# Fitting an antibody Fv to Thioredoxin-1

The site on Thioredoxin-1 from Inbricusvirus inbricus poses a problem of mixed chemistry. It combines aliphatic side chains, exposed backbone, and both acidic and basic groups, spread over helices, strands and loops. A binder has to cover the nonpolar parts while giving a partner to each polar group it takes away from water.

Target sequence: MTREEFDNAVAVGPKLMVRFTASWCGPCKVYGPVFDEVLDKHPEVNTLVIDADSNKELCASLGVRGLPTTMRFENGALYSTKVGSLTAGQLETILAG

Starting Fv: VH: EVQLQESGAELVRPGTSVKMSCKAAGYTFIRYTLGWVKQRPGHGLEWIGDINLLVGSVNYNEKFKGKATLTADTSSSTAYMQLSSLTSEDSALYYCARAKGHTPGIYGYWGQGTLVTVSA VL: DIVMTQSPASLSASVGETVTITCRASENIYTDLTWYQQKQGKSPQLLVYNADTLAEGVPSRFSGSGSGTQFSLKINSLQPEDFGSYYCQHYSEYPFTFGTGTKLEIK

This is the structural model for those sequences.
Amino acid sequence: MTREEFDNAVAVGPKLMVRFTASWCGPCKVYGPVFDEVLDKHPEVNTLVIDADSNKELCASLGVRGLPTTMRFENGALYSTKVGSLTAGQLETILAG
Amino acid sequence: EVQLQESGAELVRPGTSVKMSCKAAGYTFIRYTLGWVKQRPGHGLEWIGDINLLVGSVNYNEKFKGKATLTADTSSSTAYMQLSSLTSEDSALYYCARAKGHTPGIYGYWGQGTLVTVSA
Amino acid sequence: DIVMTQSPASLSASVGETVTITCRASENIYTDLTWYQQKQGKSPQLLVYNADTLAEGVPSRFSGSGSGTQFSLKINSLQPEDFGSYYCQHYSEYPFTFGTGTKLEIK
Repeated sequence: MTREEFDNAVAVGPKLMVRFTASWCGPCKVYGPVFDEVLDKHPEVNTLVIDADSNKELCASLGVRGLPTTMRFENGALYSTKVGSLTAGQLETILAG
Repeated sequence: EVQLQESGAELVRPGTSVKMSCKAAGYTFIRYTLGWVKQRPGHGLEWIGDINLLVGSVNYNEKFKGKATLTADTSSSTAYMQLSSLTSEDSALYYCARAKGHTPGIYGYWGQGTLVTVSA
Repeated sequence: DIVMTQSPASLSASVGETVTITCRASENIYTDLTWYQQKQGKSPQLLVYNADTLAEGVPSRFSGSGSGTQFSLKINSLQPEDFGSYYCQHYSEYPFTFGTGTKLEIK
């Protein structure tokens, strides 16, 4: 995924949640289902999952340095970044803020 | 309930093209990756490619580049696959499949398949 | 491309038996492996993802295991509805590829 394609995805709707992951990331395997379950309750929020190994340049341009990482975009702008596995409650807090 | 309804069987001649559809229902269409899979008797399953509907990006199996074209119409919640320059080797059952979650390649939901028969 | 090789290609077993199907990847796929069941005339159905996680509604007599290049699907106490074809598939990198398939038949 190019930076241009990513920026276009940010522009599609007012809200986007992005999760960065990798095949070797043990905590990512546990976090993914939690993220999916929470986001299924919020159909108004667009969602992307980005594999860091296949998207090294994109990750560098976004400042992604640890996995898992969750980013919220609001109205085309980065609203928040959280590094590490999040609980369902933490995800709901990010979605509400 | 997630539903993927594929278009009906096609009987077509060699050298022509065919376009099949996969209409999605019961979920937000652009949030999930859709994949396409070929099945011939005795040959098992072959992954053709997938489409990320939010960005419109497509990943093809190299074997199917130039053969298959994946598109979608978000306004009708319908994905399409076109096969070009048909030969007898393209006679197969073709599935569309949706990712279970947001990880591409974990196919939790499958269409019923579109049978394509290429006959001289 | 990562080549997925299943063993055995076919297998006959009786109701109540325990069977194991194996899948080998030509390269490290970590735990990025799914198992599908396909009954005659039906679409594939997801059984296992992440090598060992059962999909929702899948009976606990199914279990997946393995990592790296060696994976197994075990079916304890076979039931009549378990007969059909089984496929592994990796999703570690593009392109995704399926195993060669295992046909499980009633003895």

Binder residues are marked HC (heavy chain) or LC (light chain), and numbering runs sequentially along each chain. All structures here are modeled, so read every effect on binding as a prediction, not a measurement. Each variant is built on the current lead, initially the starting Fv, and compared with it.

## 1. HC R31Y

The HC R31Y variant is predicted to bind the target far worse. In CDR-H1, HC R31 hydrogen bonds to target T47 and to the backbone of target L39 and V45. With tyrosine, the model finds no reliable way to dock the Fv. A rigid ring probably cannot stand in for a flexible, positively charged donor.

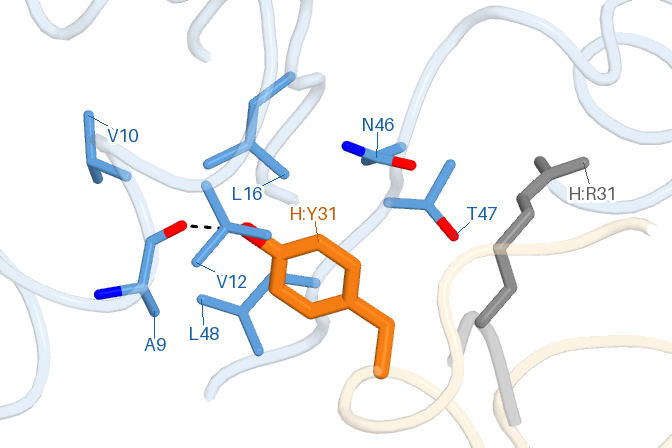
HC R31Y near target N46, T47 and L48, with the old side chain gray, the new one orange and target residues blue. Only one of the repeated predictions is pictured each time, with dashes for its possible hydrogen bonds; the text goes by what most predictions agree on, which may be fewer bonds.

## 2. HC Y32L

Once HC Y32L is introduced, the binder is expected to hold the target much more loosely. HC Y32, also in CDR-H1, hydrogen bonds to D40 on a target helix. Leucine has no hydroxyl to offer and makes no lasting contact. A new bond from LC S92 to target S23 does not compensate.

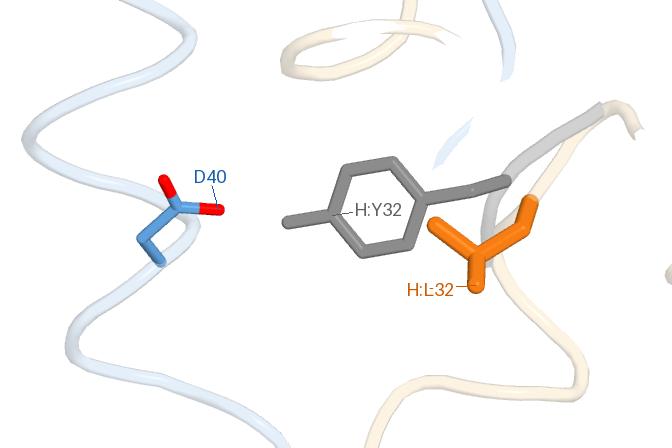
HC Y32L beside target D40.

## 3. LC Y30T

With LC Y30T, computed binding comes out far weaker than for the current lead. This CDR-L1 tyrosine rests against S23 and W24 in a target loop, whereas threonine only grazes target K29. LC D32 also loses its bond to target S23, although the heavy chain picks up contacts. Threonine is probably too small to cover the tryptophan.

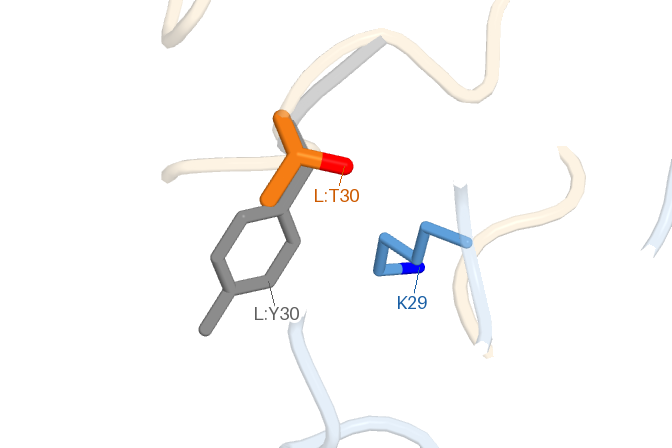
LC Y30T near target K29, with the old binder overlaid on the new pose.

## 4. HC A99T/LC T31E

Carrying HC A99T/LC T31E, the binder is predicted to bind more readily, and this variant becomes the current lead. HC position 99, in CDR-H3, stays off the target. LC position 31, in CDR-L1, skims target K29 before and after, and HC H102 loses its packing against target D36. Glutamate near lysine may help electrostatically, but no salt bridge appears, and neither mutation can be credited alone.

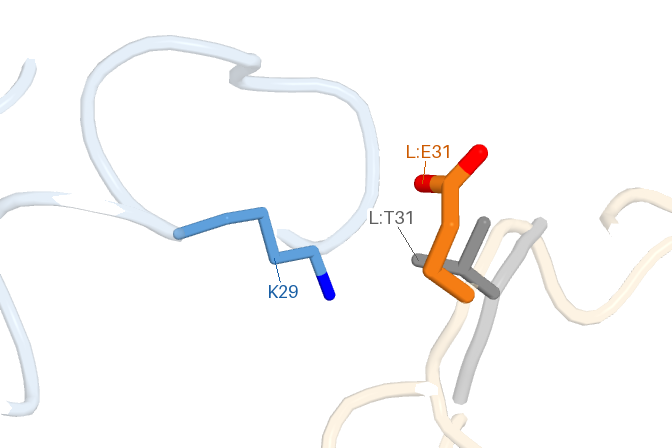
LC T31E beside target K29.

## 5. HC G108A

The HC G108A variant binds worse in the model, so glycine stays. Neither residue at this CDR-H3 position keeps contact with the target, leaving the result unexplained by the interface. The loop may need a backbone shape that glycine adopts more easily.

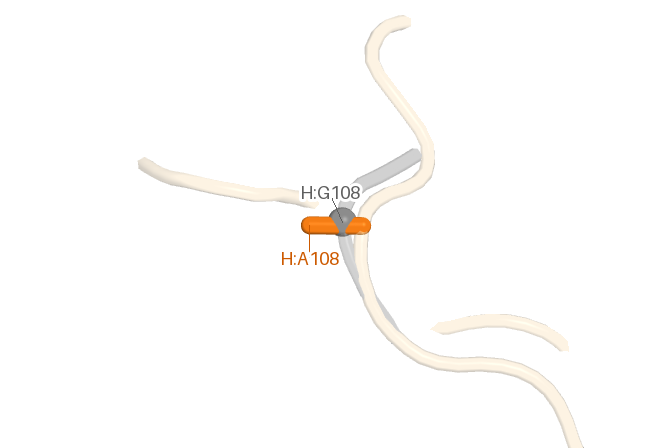
HC G108A, with no target residue close enough to draw.

## 6. HC R31A/N52Y

With HC R31A/N52Y in place, the predicted grip loosens. Alanine gives up the arginine's hydrogen bonds and its packing against target P43, and HC Y32 lets go of target D40. In CDR-H2, HC Y52 improves on the asparagine's glancing contact, lying against target L48 and bonding to the backbone of T47. The CDR-H1 losses plausibly outweigh these gains.

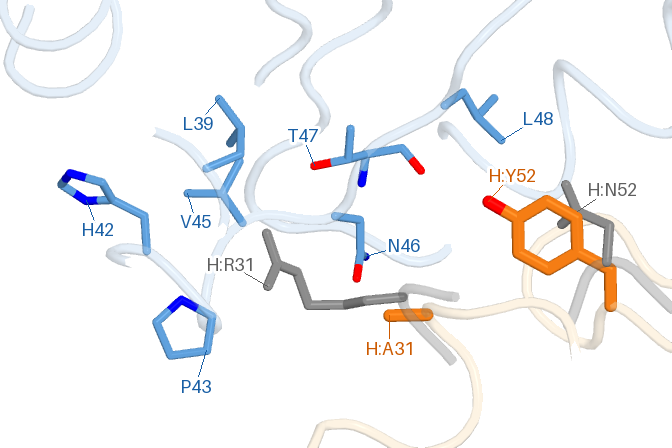
HC R31A/N52Y near target L39, P43, V45, T47 and L48.

## 7. HC L54E/LC S92Y

With HC L54E/LC S92Y, modeled binding is far weaker than for the current lead. HC L54, in CDR-H2, nestles among target A9, V12, N46 and L48, while LC S92, in CDR-L3, only brushes target S23. The variant yields no trustworthy pose. Burying a carboxylate in a largely nonpolar patch is a likely cost, though the new tyrosine could also contribute.

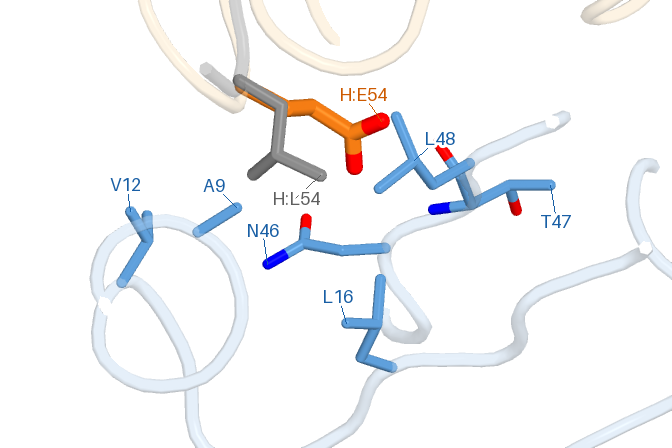
HC L54E near target A9, V12, N46 and L48, with the variant overlaid on the earlier pose.

## 8. HC G101R/LC D32E

Given HC G101R/LC D32E, the binder is expected to bind less readily. In CDR-H3, where glycine hardly reaches target D36, HC R101 lies against D36 and forms a salt bridge with D40. In CDR-L1, LC E32 pairs with target K29 in place of the aspartate's hydrogen bond to S23.

Meanwhile, HC R31 trades its backbone bonds to target L39 and V45 for ones to P43 and E44. Added charge pairs may not repay the disturbance of an existing network.

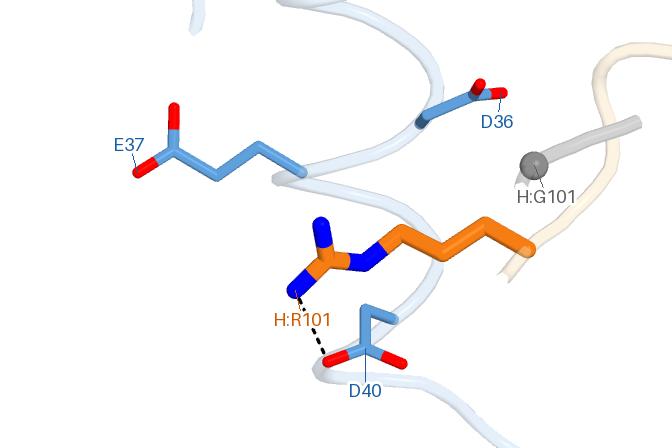
HC G101R near target D36, E37 and D40.

## 9. HC L54T/LC D32W

The HC L54T/LC D32W variant is predicted to bind far worse. Its docking is too uncertain to assign contacts. Threonine offers less hydrocarbon than leucine to the patch around target A9 and V12, and tryptophan replaces a small hydrogen-bonding partner of target S23 with a bulky ring. Either could be responsible.

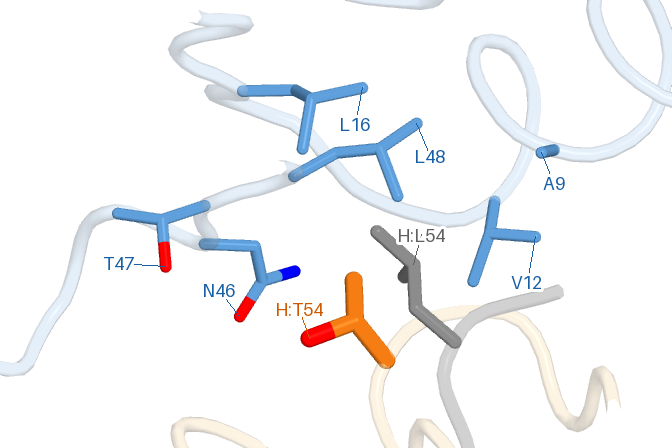
HC L54T near target A9, V12, N46 and L48.

## 10. HC T103E/LC S92V

Once HC T103E/LC S92V is introduced, the modeled binder holds the target more tightly, and both mutations join the current lead. In CDR-H3, HC T103 only skims target R19; glutamate instead lies against the strand residue V49, a contact that HC H102 gives up. LC V92 remains marginal at target S23, and HC R31 adds a bond to the backbone of target H42. The gain may come from these adjustments, but cannot be assigned to one mutation.

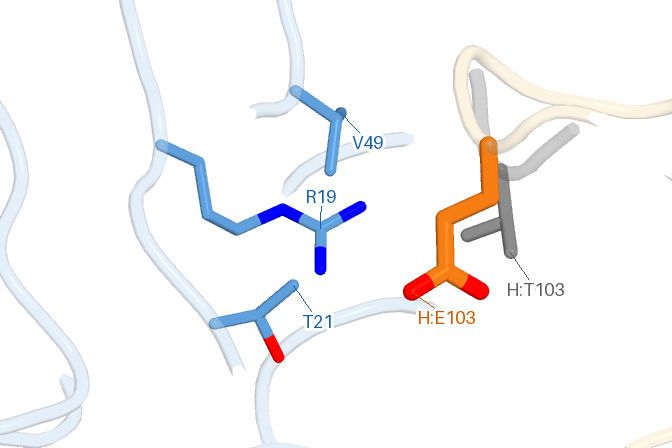
HC T103E near target R19, T21 and V49.

## 11. HC L54H

With HC L54H, predicted binding falls far below that of the current lead. Histidine keeps contact with target N46 but loses A9 and V12, and hydrogen bonding to target T47 passes from HC R31 to HC H102. This single mutation suggests that a flat, polar ring is a poor match for those aliphatic helix residues.

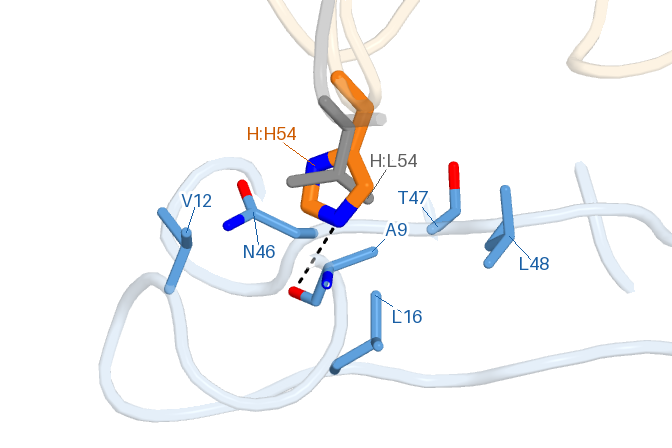
HC L54H near target A9, V12 and N46.

## 12. LC D32G/Y49V

Bearing LC D32G/Y49V, the binder engages the target less readily in the prediction. In the current lead, LC D32 bonds to target S23 and forms a salt bridge with K29; glycine does neither. The framework mutation removes a faint contact with target P33. LC N50 and LC V92 settle against target K29 and S23 respectively, but packing apparently does not replace the polar interactions.

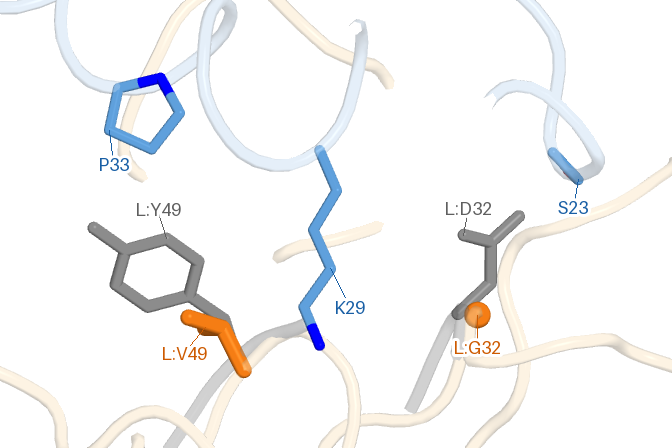
LC D32G/Y49V near target S23, K29 and P33.

## 13. HC Y32D

The HC Y32D variant is computed to bind far worse. The bond to target D40 disappears, and aspartate merely brushes target T47. Next door, HC R31 loses all its backbone bonds and gains one to target N46. Since leucine also does poorly here, tyrosine's reach and donor hydroxyl seem important, and aspartate may additionally be repelled by target D40.

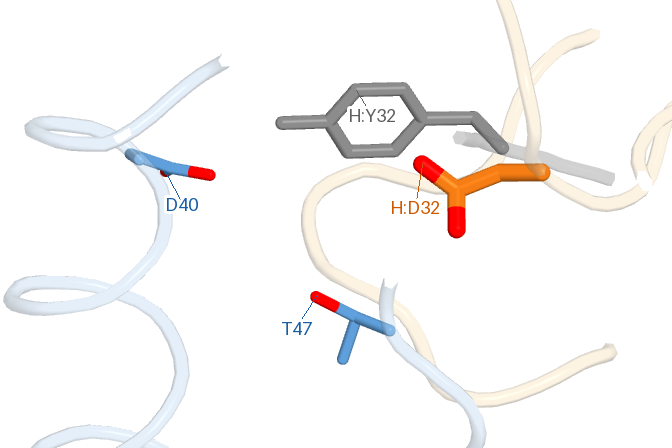
HC Y32D near target D40 and T47.

## 14. HC G101K/LC Y30D

With HC G101K/LC Y30D installed, the expected hold is much looser. HC K101 lies against target D36 without forming a salt bridge. LC D30 bonds to target S23 but abandons W24. LC D32 loses both its polar contacts, and HC R31 its bond to target H42. The pattern echoes LC Y30T and points to the missing ring, though the lysine may share responsibility.

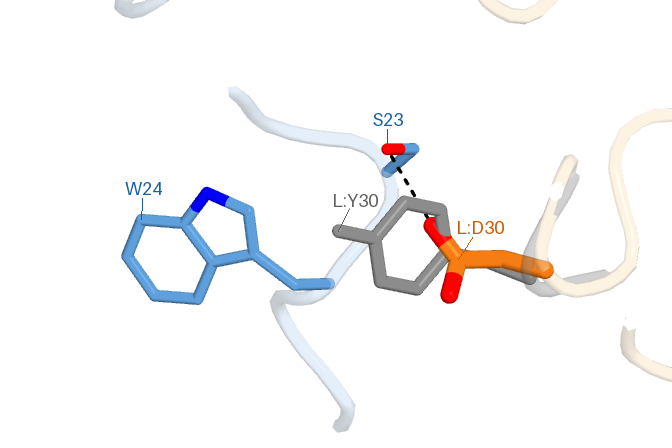
LC Y30D beside target S23 and W24.

## 15. HC L54I

With HC L54I, modeled binding comes out about equal to that of the current lead, which keeps its leucine. Isoleucine retains target A9 and N46 and exchanges V12 for L48, while HC R31 loses its bond to target T47. The patch appears to accept a different branching pattern when size and nonpolar character are preserved.

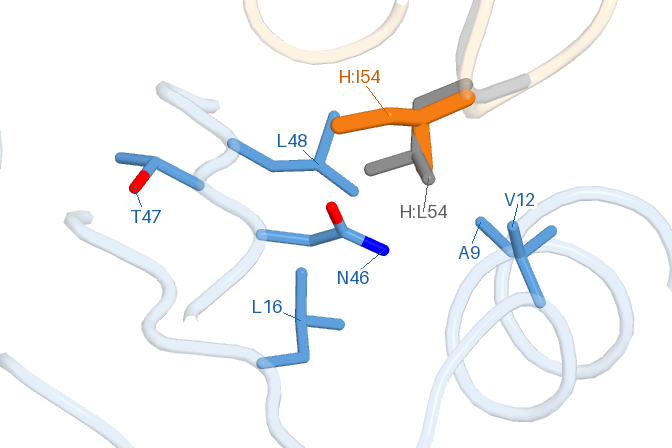
HC L54I near target A9, V12, N46 and L48.

## 16. HC R31K

Carrying HC R31K, the binder is predicted to bind more readily, making this variant the current lead. Lysine keeps all of arginine's contacts: hydrogen bonds to target T47 and the backbone of L39, H42 and V45, plus packing against P43. HC H102 also gains a hydrogen bond to target D40. The compact ammonium group may fit among the backbone carbonyls more comfortably than a broad guanidinium.

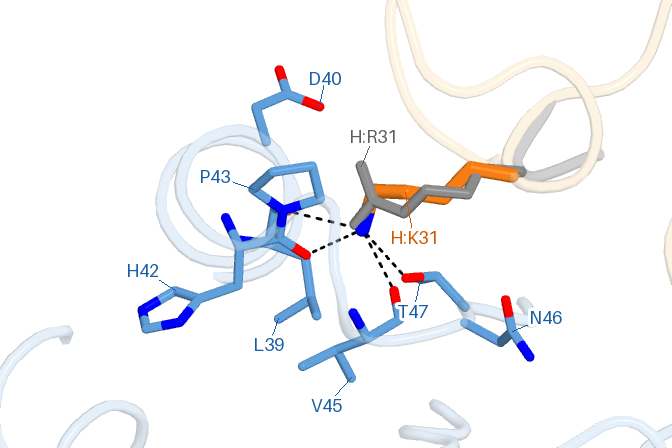
HC R31K near target L39, H42, P43, V45 and T47.

## 17. HC K31R/G101R

The HC K31R/G101R variant binds far worse in the model. HC R101 again forms a salt bridge with target D40, but HC H102 loses its bond to that residue. The restored HC R31 lacks lysine's contacts with target H42 and P43. The reversion probably accounts for part of the drop, and a long side chain at HC position 101 may also unsettle its neighbors.

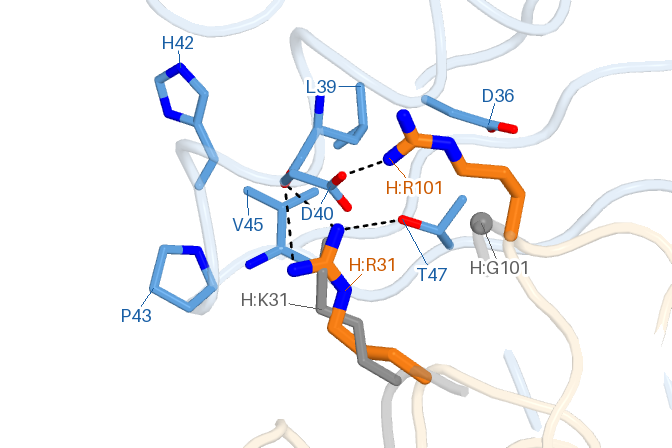
HC K31R/G101R near target D36, L39, D40, H42 and P43.

## 18. HC I30Y/H102M

Once HC I30Y/H102M is introduced, predicted binding loosens, so neither mutation is kept. In CDR-H1, HC Y30 turns slight contacts into hydrogen bonds with target N46 and the backbone of P43. HC M102 spreads over target D36, L39, D40 and T47 and bonds to D36 through its own backbone, but lacks histidine's bond to D40.

HC K31 also loses its bond to target T47, HC L54 leaves A9, and HC V55 moves from M1 to A9. The new contacts seem to come at the expense of better ones.

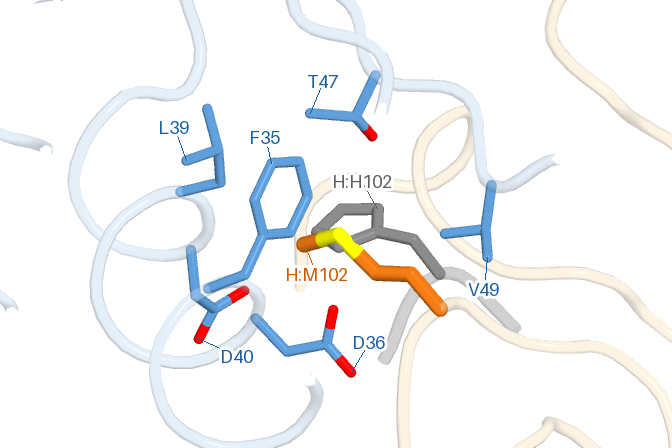
HC H102M near target D36, L39, D40 and T47.

## What this target asks of a binder

The best design overall is variant 16, which carries HC R31K/A99T/T103E and LC T31E/S92V. It is predicted to bind far better than the starting Fv, with a confidently modeled interface.

Final Fv: VH: EVQLQESGAELVRPGTSVKMSCKAAGYTFIKYTLGWVKQRPGHGLEWIGDINLLVGSVNYNEKFKGKATLTADTSSSTAYMQLSSLTSEDSALYYCARTKGHEPGIYGYWGQGTLVTVSA VL: DIVMTQSPASLSASVGETVTITCRASENIYEDLTWYQQKQGKSPQLLVYNADTLAEGVPSRFSGSGSGTQFSLKINSLQPEDFGSYYCQHYVEYPFTFGTGTKLEIK

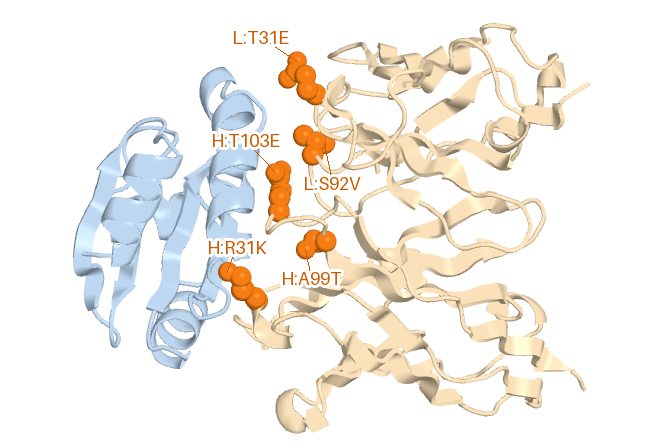
The final complex, with the target pale blue, the binder pale orange and side chains that differ from the start as orange spheres.

The predictions favor a flexible cation, preferably lysine, at HC position 31, bonding to target T47 and the backbone of L39, H42 and V45. Beside it, they favor keeping HC Y32 and HC H102 as hydrogen-bonding partners for target D40. HC position 54 suits leucine or isoleucine against the patch of target A9, V12, N46 and L48, with HC V55 extending coverage to M1 and E5. On the light chain, they favor tyrosine at position 30 against target S23 and W24, and aspartate at position 32 between target S23 and K29.

The models argue against polar residues at HC position 54, smaller replacements for HC Y32 or LC Y30, tyrosine at HC position 31, and alanine at HC position 108. Long cations at HC position 101 also fare poorly, though they appear only alongside other mutations. Above all, the predictions favor changes that preserve the existing anchors over those that add contacts by displacing them.